The target is the GGDEF domain of NbdA, a cyclic di-GMP phosphodiesterase from Pseudomonas aeruginosa. The site is mainly one helix and the loop that follows it, and the binder is an antibody Fv.

Target sequence: KGLAVMFLDLDHFKRINDSLGHDSGDQLLKIVSERIRSVLRDSDVVARFAGDEFCVLADLTQDHEAHILSQRLMQKMKEPIALDGRTLVMTASVGVSLYPNDGEQCEELLKNAGLALHQSKACGRNNAQFFSR

Starting design: VH: QVQLVQSGAEVKKPGASVKVSCKASGYTFTNYDINWMRQAPGQGLEWMGWIITKYDDPTYADKFQGRVTFTLDTSISTAYMELSRLRSDDTAVYYCARADDDDDPYGNLAIWGQGTLVTVSS VL: DVVMTQSPLSLPVTLGQPASISCRSSQSLVNNSGYNALHWYLQKPGQSPQLLIYEASNRFSGVPDRFSGSGSGTDFTLKISRVEAEDVGVYYCMQSLNGLITFGQGTKLEIK

On the target, the helical stretch spans K111 to C123 and the loop G124 to N127. Antibody residues carry H: (heavy) or L: (light) and are numbered sequentially along each chain; target residues have no prefix. All structures and binding outcomes here come from computation, not experiment. Each round edits the best design so far, called the parent.

## Round 1

The edits are H:K54N, H:P105T, L:N31Y and L:N32M. Beforehand, H:K54 forms a salt bridge with E53, H:P105 rests against H118 and K121, L:N31 touches G124, and L:N32 hydrogen-bonds to C123.

The variant is predicted to bind far more weakly and is dropped. It cannot be placed reliably on the target, so its contacts offer no explanation.

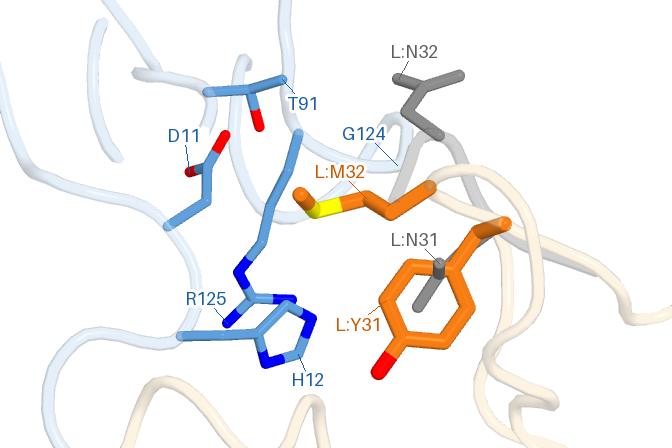
L:N32M and L:N31Y near H12, G124 and R125, with old side chains gray, new ones orange and target residues blue. In every panel, a dashed line is a polar contact in that particular model; the text goes by what most predictions agree on, which may be fewer bonds.

## Round 2

H:Y106P replaces a CDR-H3 tyrosine that lies against A122.

Predicted binding is slightly tighter, and this becomes the parent. Proline makes no lasting target contact here, so any benefit may come from shaping the loop.

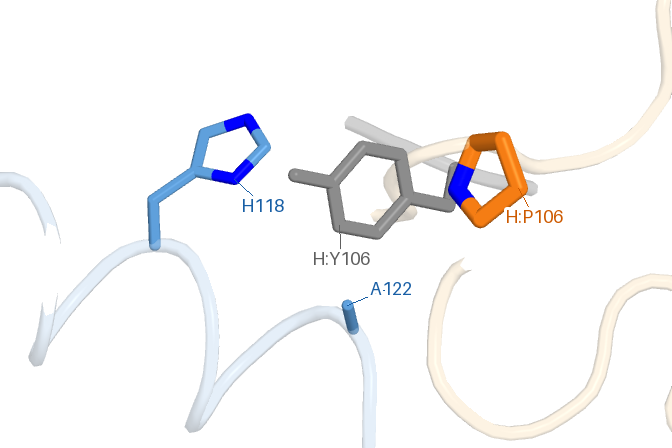
H:Y106P beside H118 and A122.

## Round 3

L:N32S and L:S33E change CDR-L1 residues that hydrogen-bond to the backbones of C123 and G124, respectively.

The pair is predicted to bind slightly more weakly, so the parent stays. L:S32 adds hydrogen bonds along the target loop, but L:E33, while bonding to H12, sits near D11. Repulsion between the two acids may outweigh the gains.

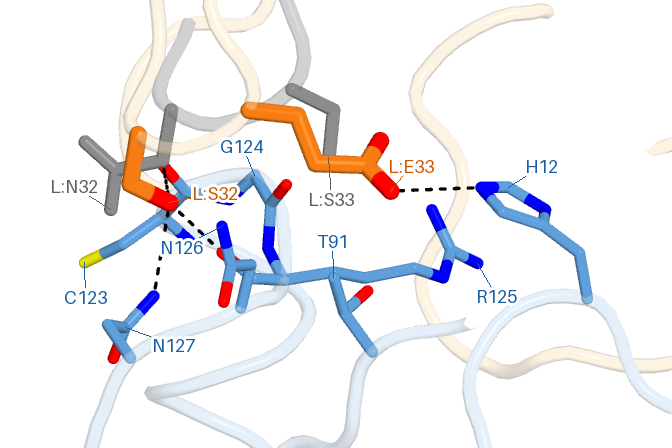
L:N32S and L:S33E with H12 and C123 through N127.

## Round 4

This round combines H:D33G, H:D102E, H:P106F and L:N31D. H:D33 hydrogen-bonds to H118 and L:N31 touches G124; the other two have no stable contact.

Predicted binding hardly changes, and the edits are dropped. The antibody shifts and loses the H118 bond, while L:D31 bonds to H12 and pairs with R125, perhaps compensating.

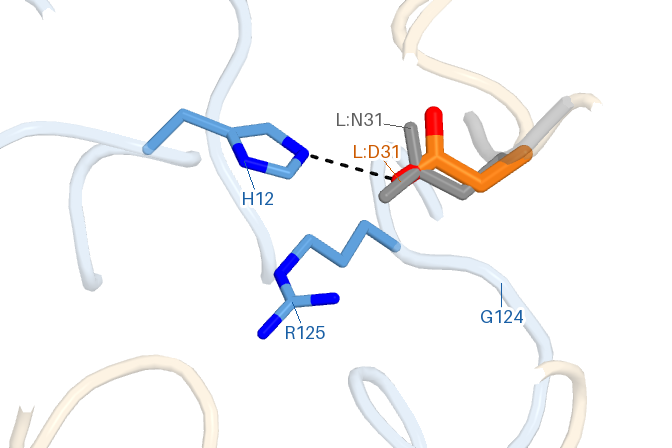
L:N31D with H12, G124 and R125.

## Round 5

H:D103E and L:N98F alter residues that make backbone hydrogen bonds with R125 and A122, respectively.

The result is predicted to bind about as tightly as the parent, which stays. H:E103 keeps its bond but lies near acidic D52, and L:F98 trades its bond for contact with C123, apparently an even exchange.

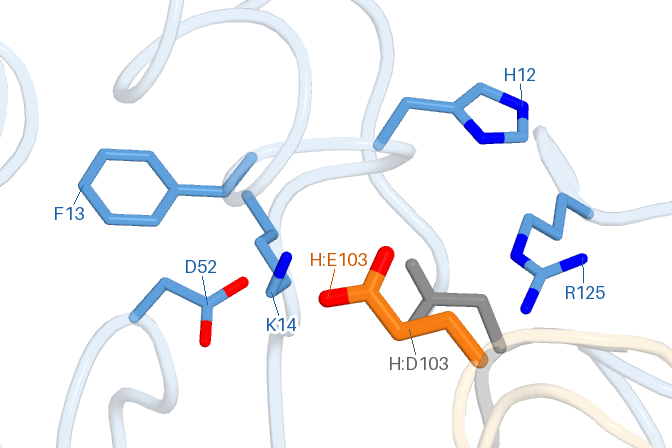
H:D103E near H12, K14, D52 and R125.

## Round 6

Next come H:D57Y and L:N32T. The aspartate sits against L115, while the asparagine bonds to the C123 backbone and touches G124.

This design is predicted to bind more tightly and becomes the parent. L:T32 hydrogen-bonds to N127 and the backbones of C123, G124 and R125, suggesting that a short hydroxyl side chain fits this loop. H:Y57 offers L115 a ring in place of a charge. Either edit could be responsible.

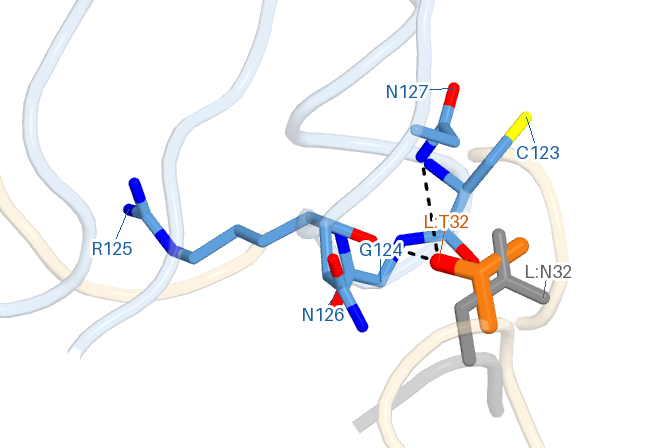
L:N32T against C123 through N127.

## Round 7

The edits are H:N31G, H:D104E, H:P106A and L:A37S. In the current parent, H:D104 pairs with R15 and H:P106 touches A122; the others lack steady contacts.

Modelled binding is essentially level, and nothing is carried forward. H:E104 pairs with R125 while H:D101 moves from K14 to R15, so the acidic loop seems simply to swap partners.

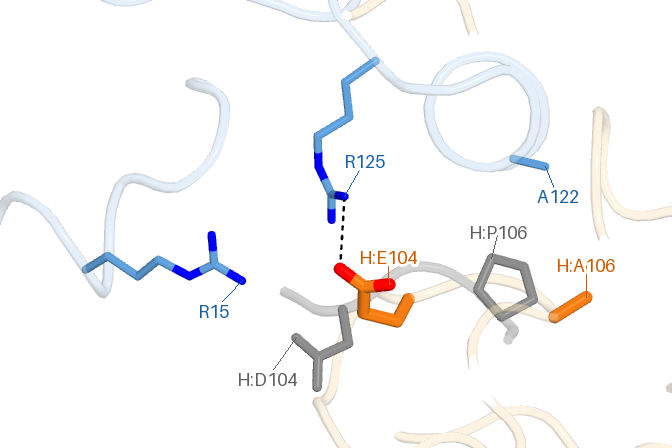
H:D104E and H:P106A with R15, A122 and R125.

## Round 8

H:D104E now comes alone, lengthening the acid that pairs with R15.

Predicted binding is again about the same, and the parent stays. The same salt bridges rearrange, which suggests that neither pairing is preferred.

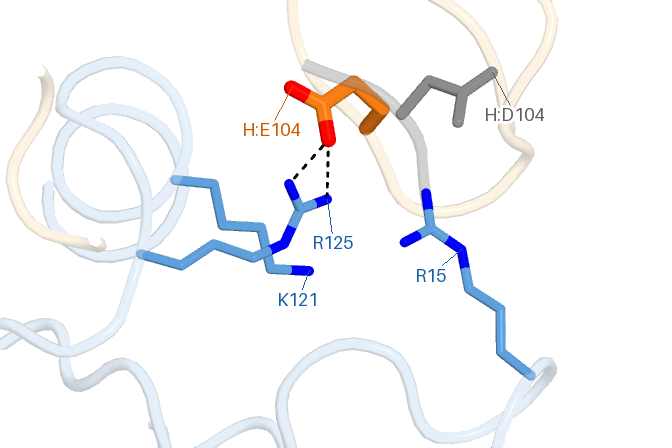
H:D104E among R15, K121 and R125.

## Round 9

H:Y55H and H:P106T replace a tyrosine that covers K111, G114 and L115 and the proline beside A122.

The variant is predicted to bind more weakly and is set aside. H:T106 still touches A122. H:H55 keeps G114 and L115 but meets K111 only through a backbone hydrogen bond. The smaller ring may cover the helix less well, though neither edit is tested alone.

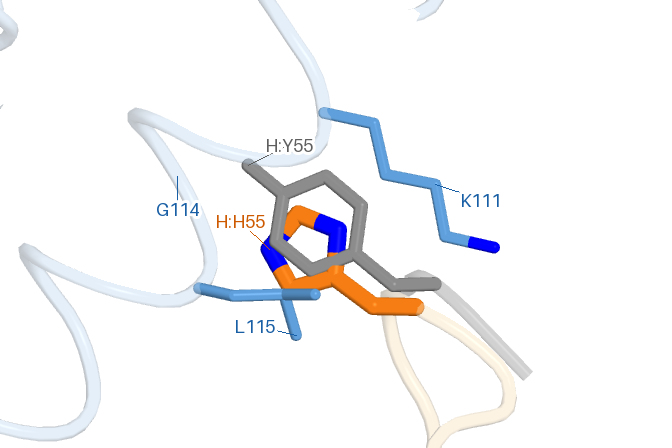
H:Y55H over K111, G114 and L115.

## Round 10

H:D103V, H:D104E, L:N31S and L:T32S arrive together. H:D103 engages H12 and R125, H:D104 pairs with R15, L:N31 touches G124, and L:T32 bonds along the target loop.

Predicted binding is far weaker, so all four are discarded. H:V103 loses the H12 bond and R125 salt bridge, L:S31 only grazes the loop, and L:S32 keeps most hydrogen bonds but loses threonine's packing. These losses may add up.

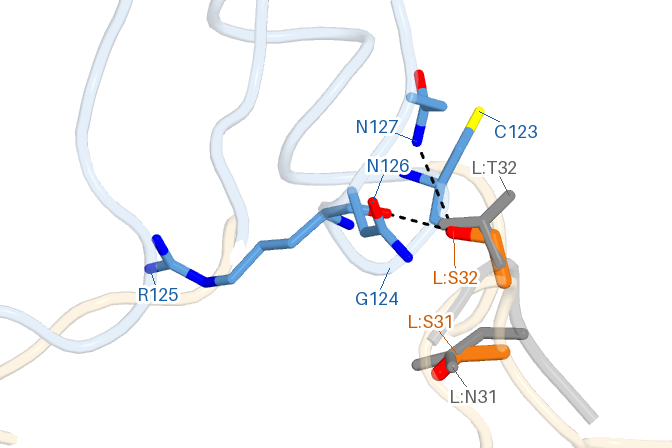
L:T32S and L:N31S beside C123 through N127.

## Round 11

This round tries H:D103E, H:D104Q, L:T32H and L:G99F. The two acids engage H12, R15 and R125 between them, L:T32 holds the loop, and L:G99 brushes A122.

The design is predicted to bind more weakly and is not kept. L:F99 gains contact with Q119, A122 and C123, but both edited heavy positions lose their salt bridges, and L:H32 replaces threonine's hydrogen-bond network with a bond to N126. The added packing probably cannot repay that.

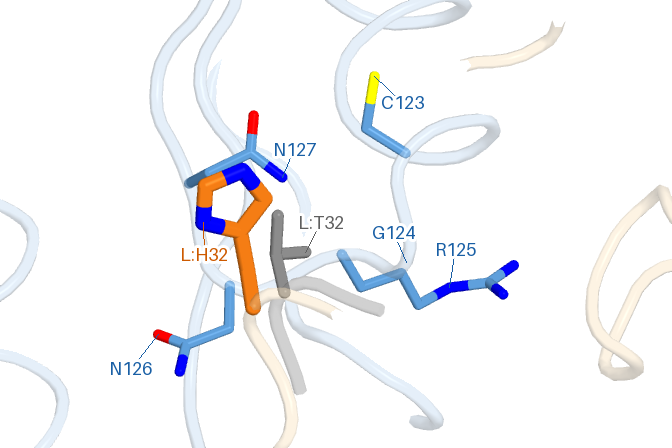
L:T32H with C123 through N127.

## Round 12

L:N98I changes a CDR-L3 asparagine that touches C123.

Little changes in predicted binding, and the parent stays. Isoleucine finds no stable partner, suggesting that this contact is dispensable.

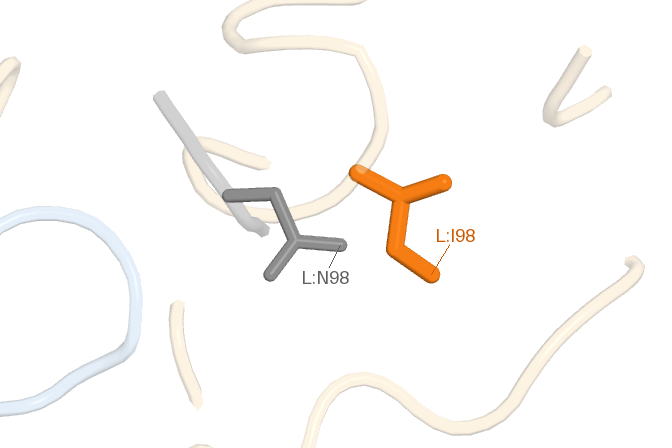
L:N98I, with no target residue close enough to draw.

## Round 13

The edits are H:D33V, H:Y57H, L:T32N and L:A37V. H:D33 bonds to H118, H:Y57 leans on L115, L:T32 holds the loop, and L:A37 has no steady contact.

The variant is predicted to bind about equally well and is not adopted. H:V33 and H:H57 still touch their partners, while L:N32 keeps only a backbone bond to C123. The contacts do not explain why losing so many hydrogen bonds costs so little.

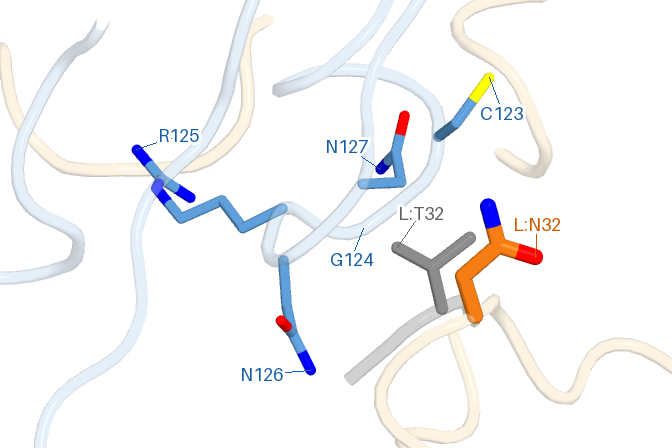
L:T32N alongside C123 through N127.

## Round 14

H:I52S shrinks a CDR-H2 isoleucine that rests on H118.

With this single edit, the antibody is predicted to bind more weakly, so isoleucine stays. Serine still reaches H118, but H:D33 stops packing there and H:Y55 no longer packs against K111. Nonpolar bulk likely both covers the histidine and supports its neighbors.

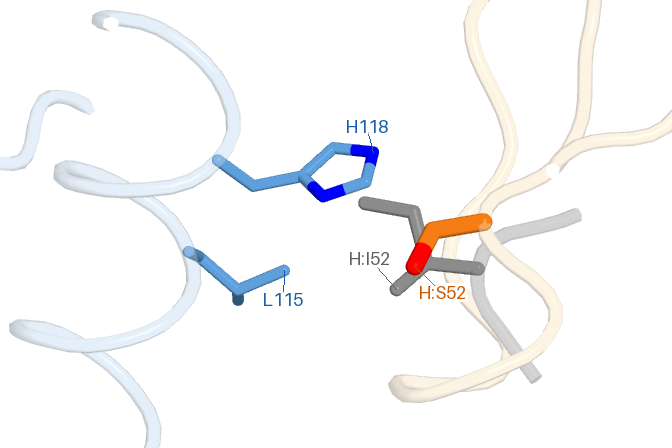
H:I52S near L115 and H118.

## Round 15

H:D33Y and L:T32Y replace the aspartate bonded to H118 and the threonine bonded along the target loop.

Predicted binding weakens, and the parent stands. H:Y33 preserves the H118 contacts, whereas L:Y32 touches C123 and N127 but bonds only to N126. The ring may be too bulky for the loop, although H:D33Y could contribute too.

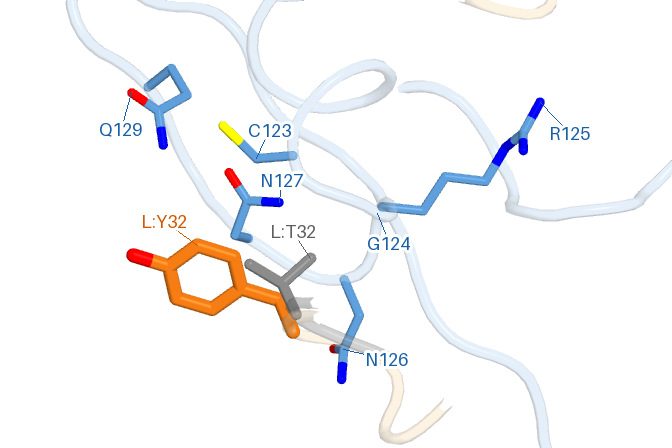
L:T32Y with C123 through N127 and Q129.

## Round 16

This round combines H:Y32S, H:W50M, H:D104E and H:P106A. H:Y32 has no stable contact, H:W50 lies against H118, H:D104 pairs with R15, and H:P106 touches A122.

The combination is predicted to bind more tightly and becomes the parent. H:M50 only grazes H118, H:E104 brushes R125, H:A106 keeps A122, and H:D103 moves its salt bridge from R125 to K121. These contacts do not clearly explain the gain. H:D104E and H:P106A appeared in neutral variants earlier, hinting at the other two edits or a joint effect.

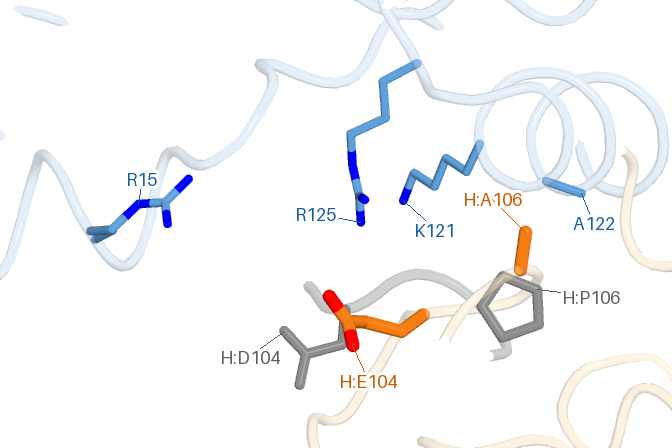
H:P106A and H:D104E with R15, K121, A122 and R125.

## Round 17

H:D103Y and L:T32Y replace the acid now paired with K121 and the threonine holding the loop.

The variant is predicted to bind slightly more weakly and is dropped. The tyrosines keep backbone bonds to R125 and C123, respectively, but the K121 salt bridge, most of threonine's hydrogen bonds and the link from H:K54 to E53 disappear, plausibly explaining the dip.

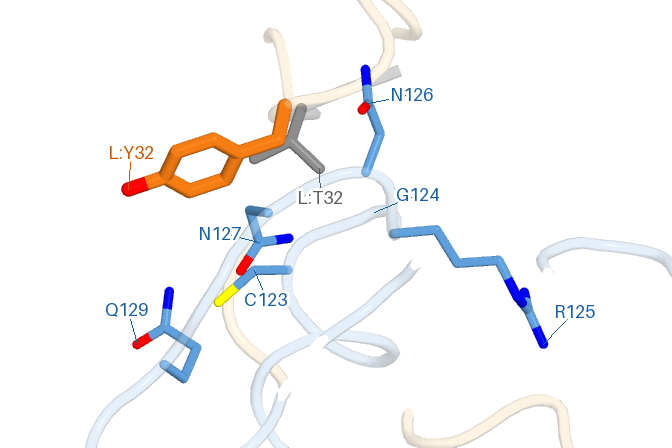
L:T32Y beside C123 through N127 and Q129.

## What the target wants

The best design comes from round 16 and is predicted to bind far more tightly than the start, with a confidently modelled interface. It carries H:Y32S, H:W50M, H:D57Y, H:D104E, H:Y106A and L:N32T.

Final design: VH: QVQLVQSGAEVKKPGASVKVSCKASGYTFTNSDINWMRQAPGQGLEWMGMIITKYDYPTYADKFQGRVTFTLDTSISTAYMELSRLRSDDTAVYYCARADDDDEPAGNLAIWGQGTLVTVSS VL: DVVMTQSPLSLPVTLGQPASISCRSSQSLVNTSGYNALHWYLQKPGQSPQLLIYEASNRFSGVPDRFSGSGSGTDFTLKISRVEAEDVGVYYCMQSLNGLITFGQGTKLEIK

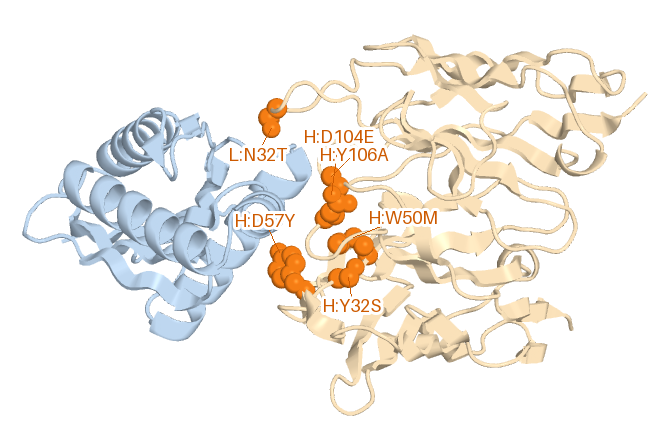
The final complex, with the target pale blue, the binder pale orange and side chains that differ from the start as orange spheres.

Along the helix, the predictions favor nonpolar and aromatic cover: H:I52 on H118, H:Y55 across K111, G114 and L115, and a ring at H:57 on L115. H:P105 and H:A106 cover the end near A122, and H:K54 pairs with E53. H:D33 bonds to H118, though some variants lose that bond with no net cost.

At the target loop, they favor compact, hydrogen-bonding side chains, with L:T32 flanked by L:N31 and L:S33. An acid at H:103 can reach K121 or R125, while H:104 accepts either acid, and H:106 and L:98 tolerate varied side chains.

The predictions argue against shrinking H:I52. Less certainly, since these edits came in groups, they also disfavor a smaller ring at H:55, rings at L:32, an uncharged H:103 and an acid at L:33 near D11.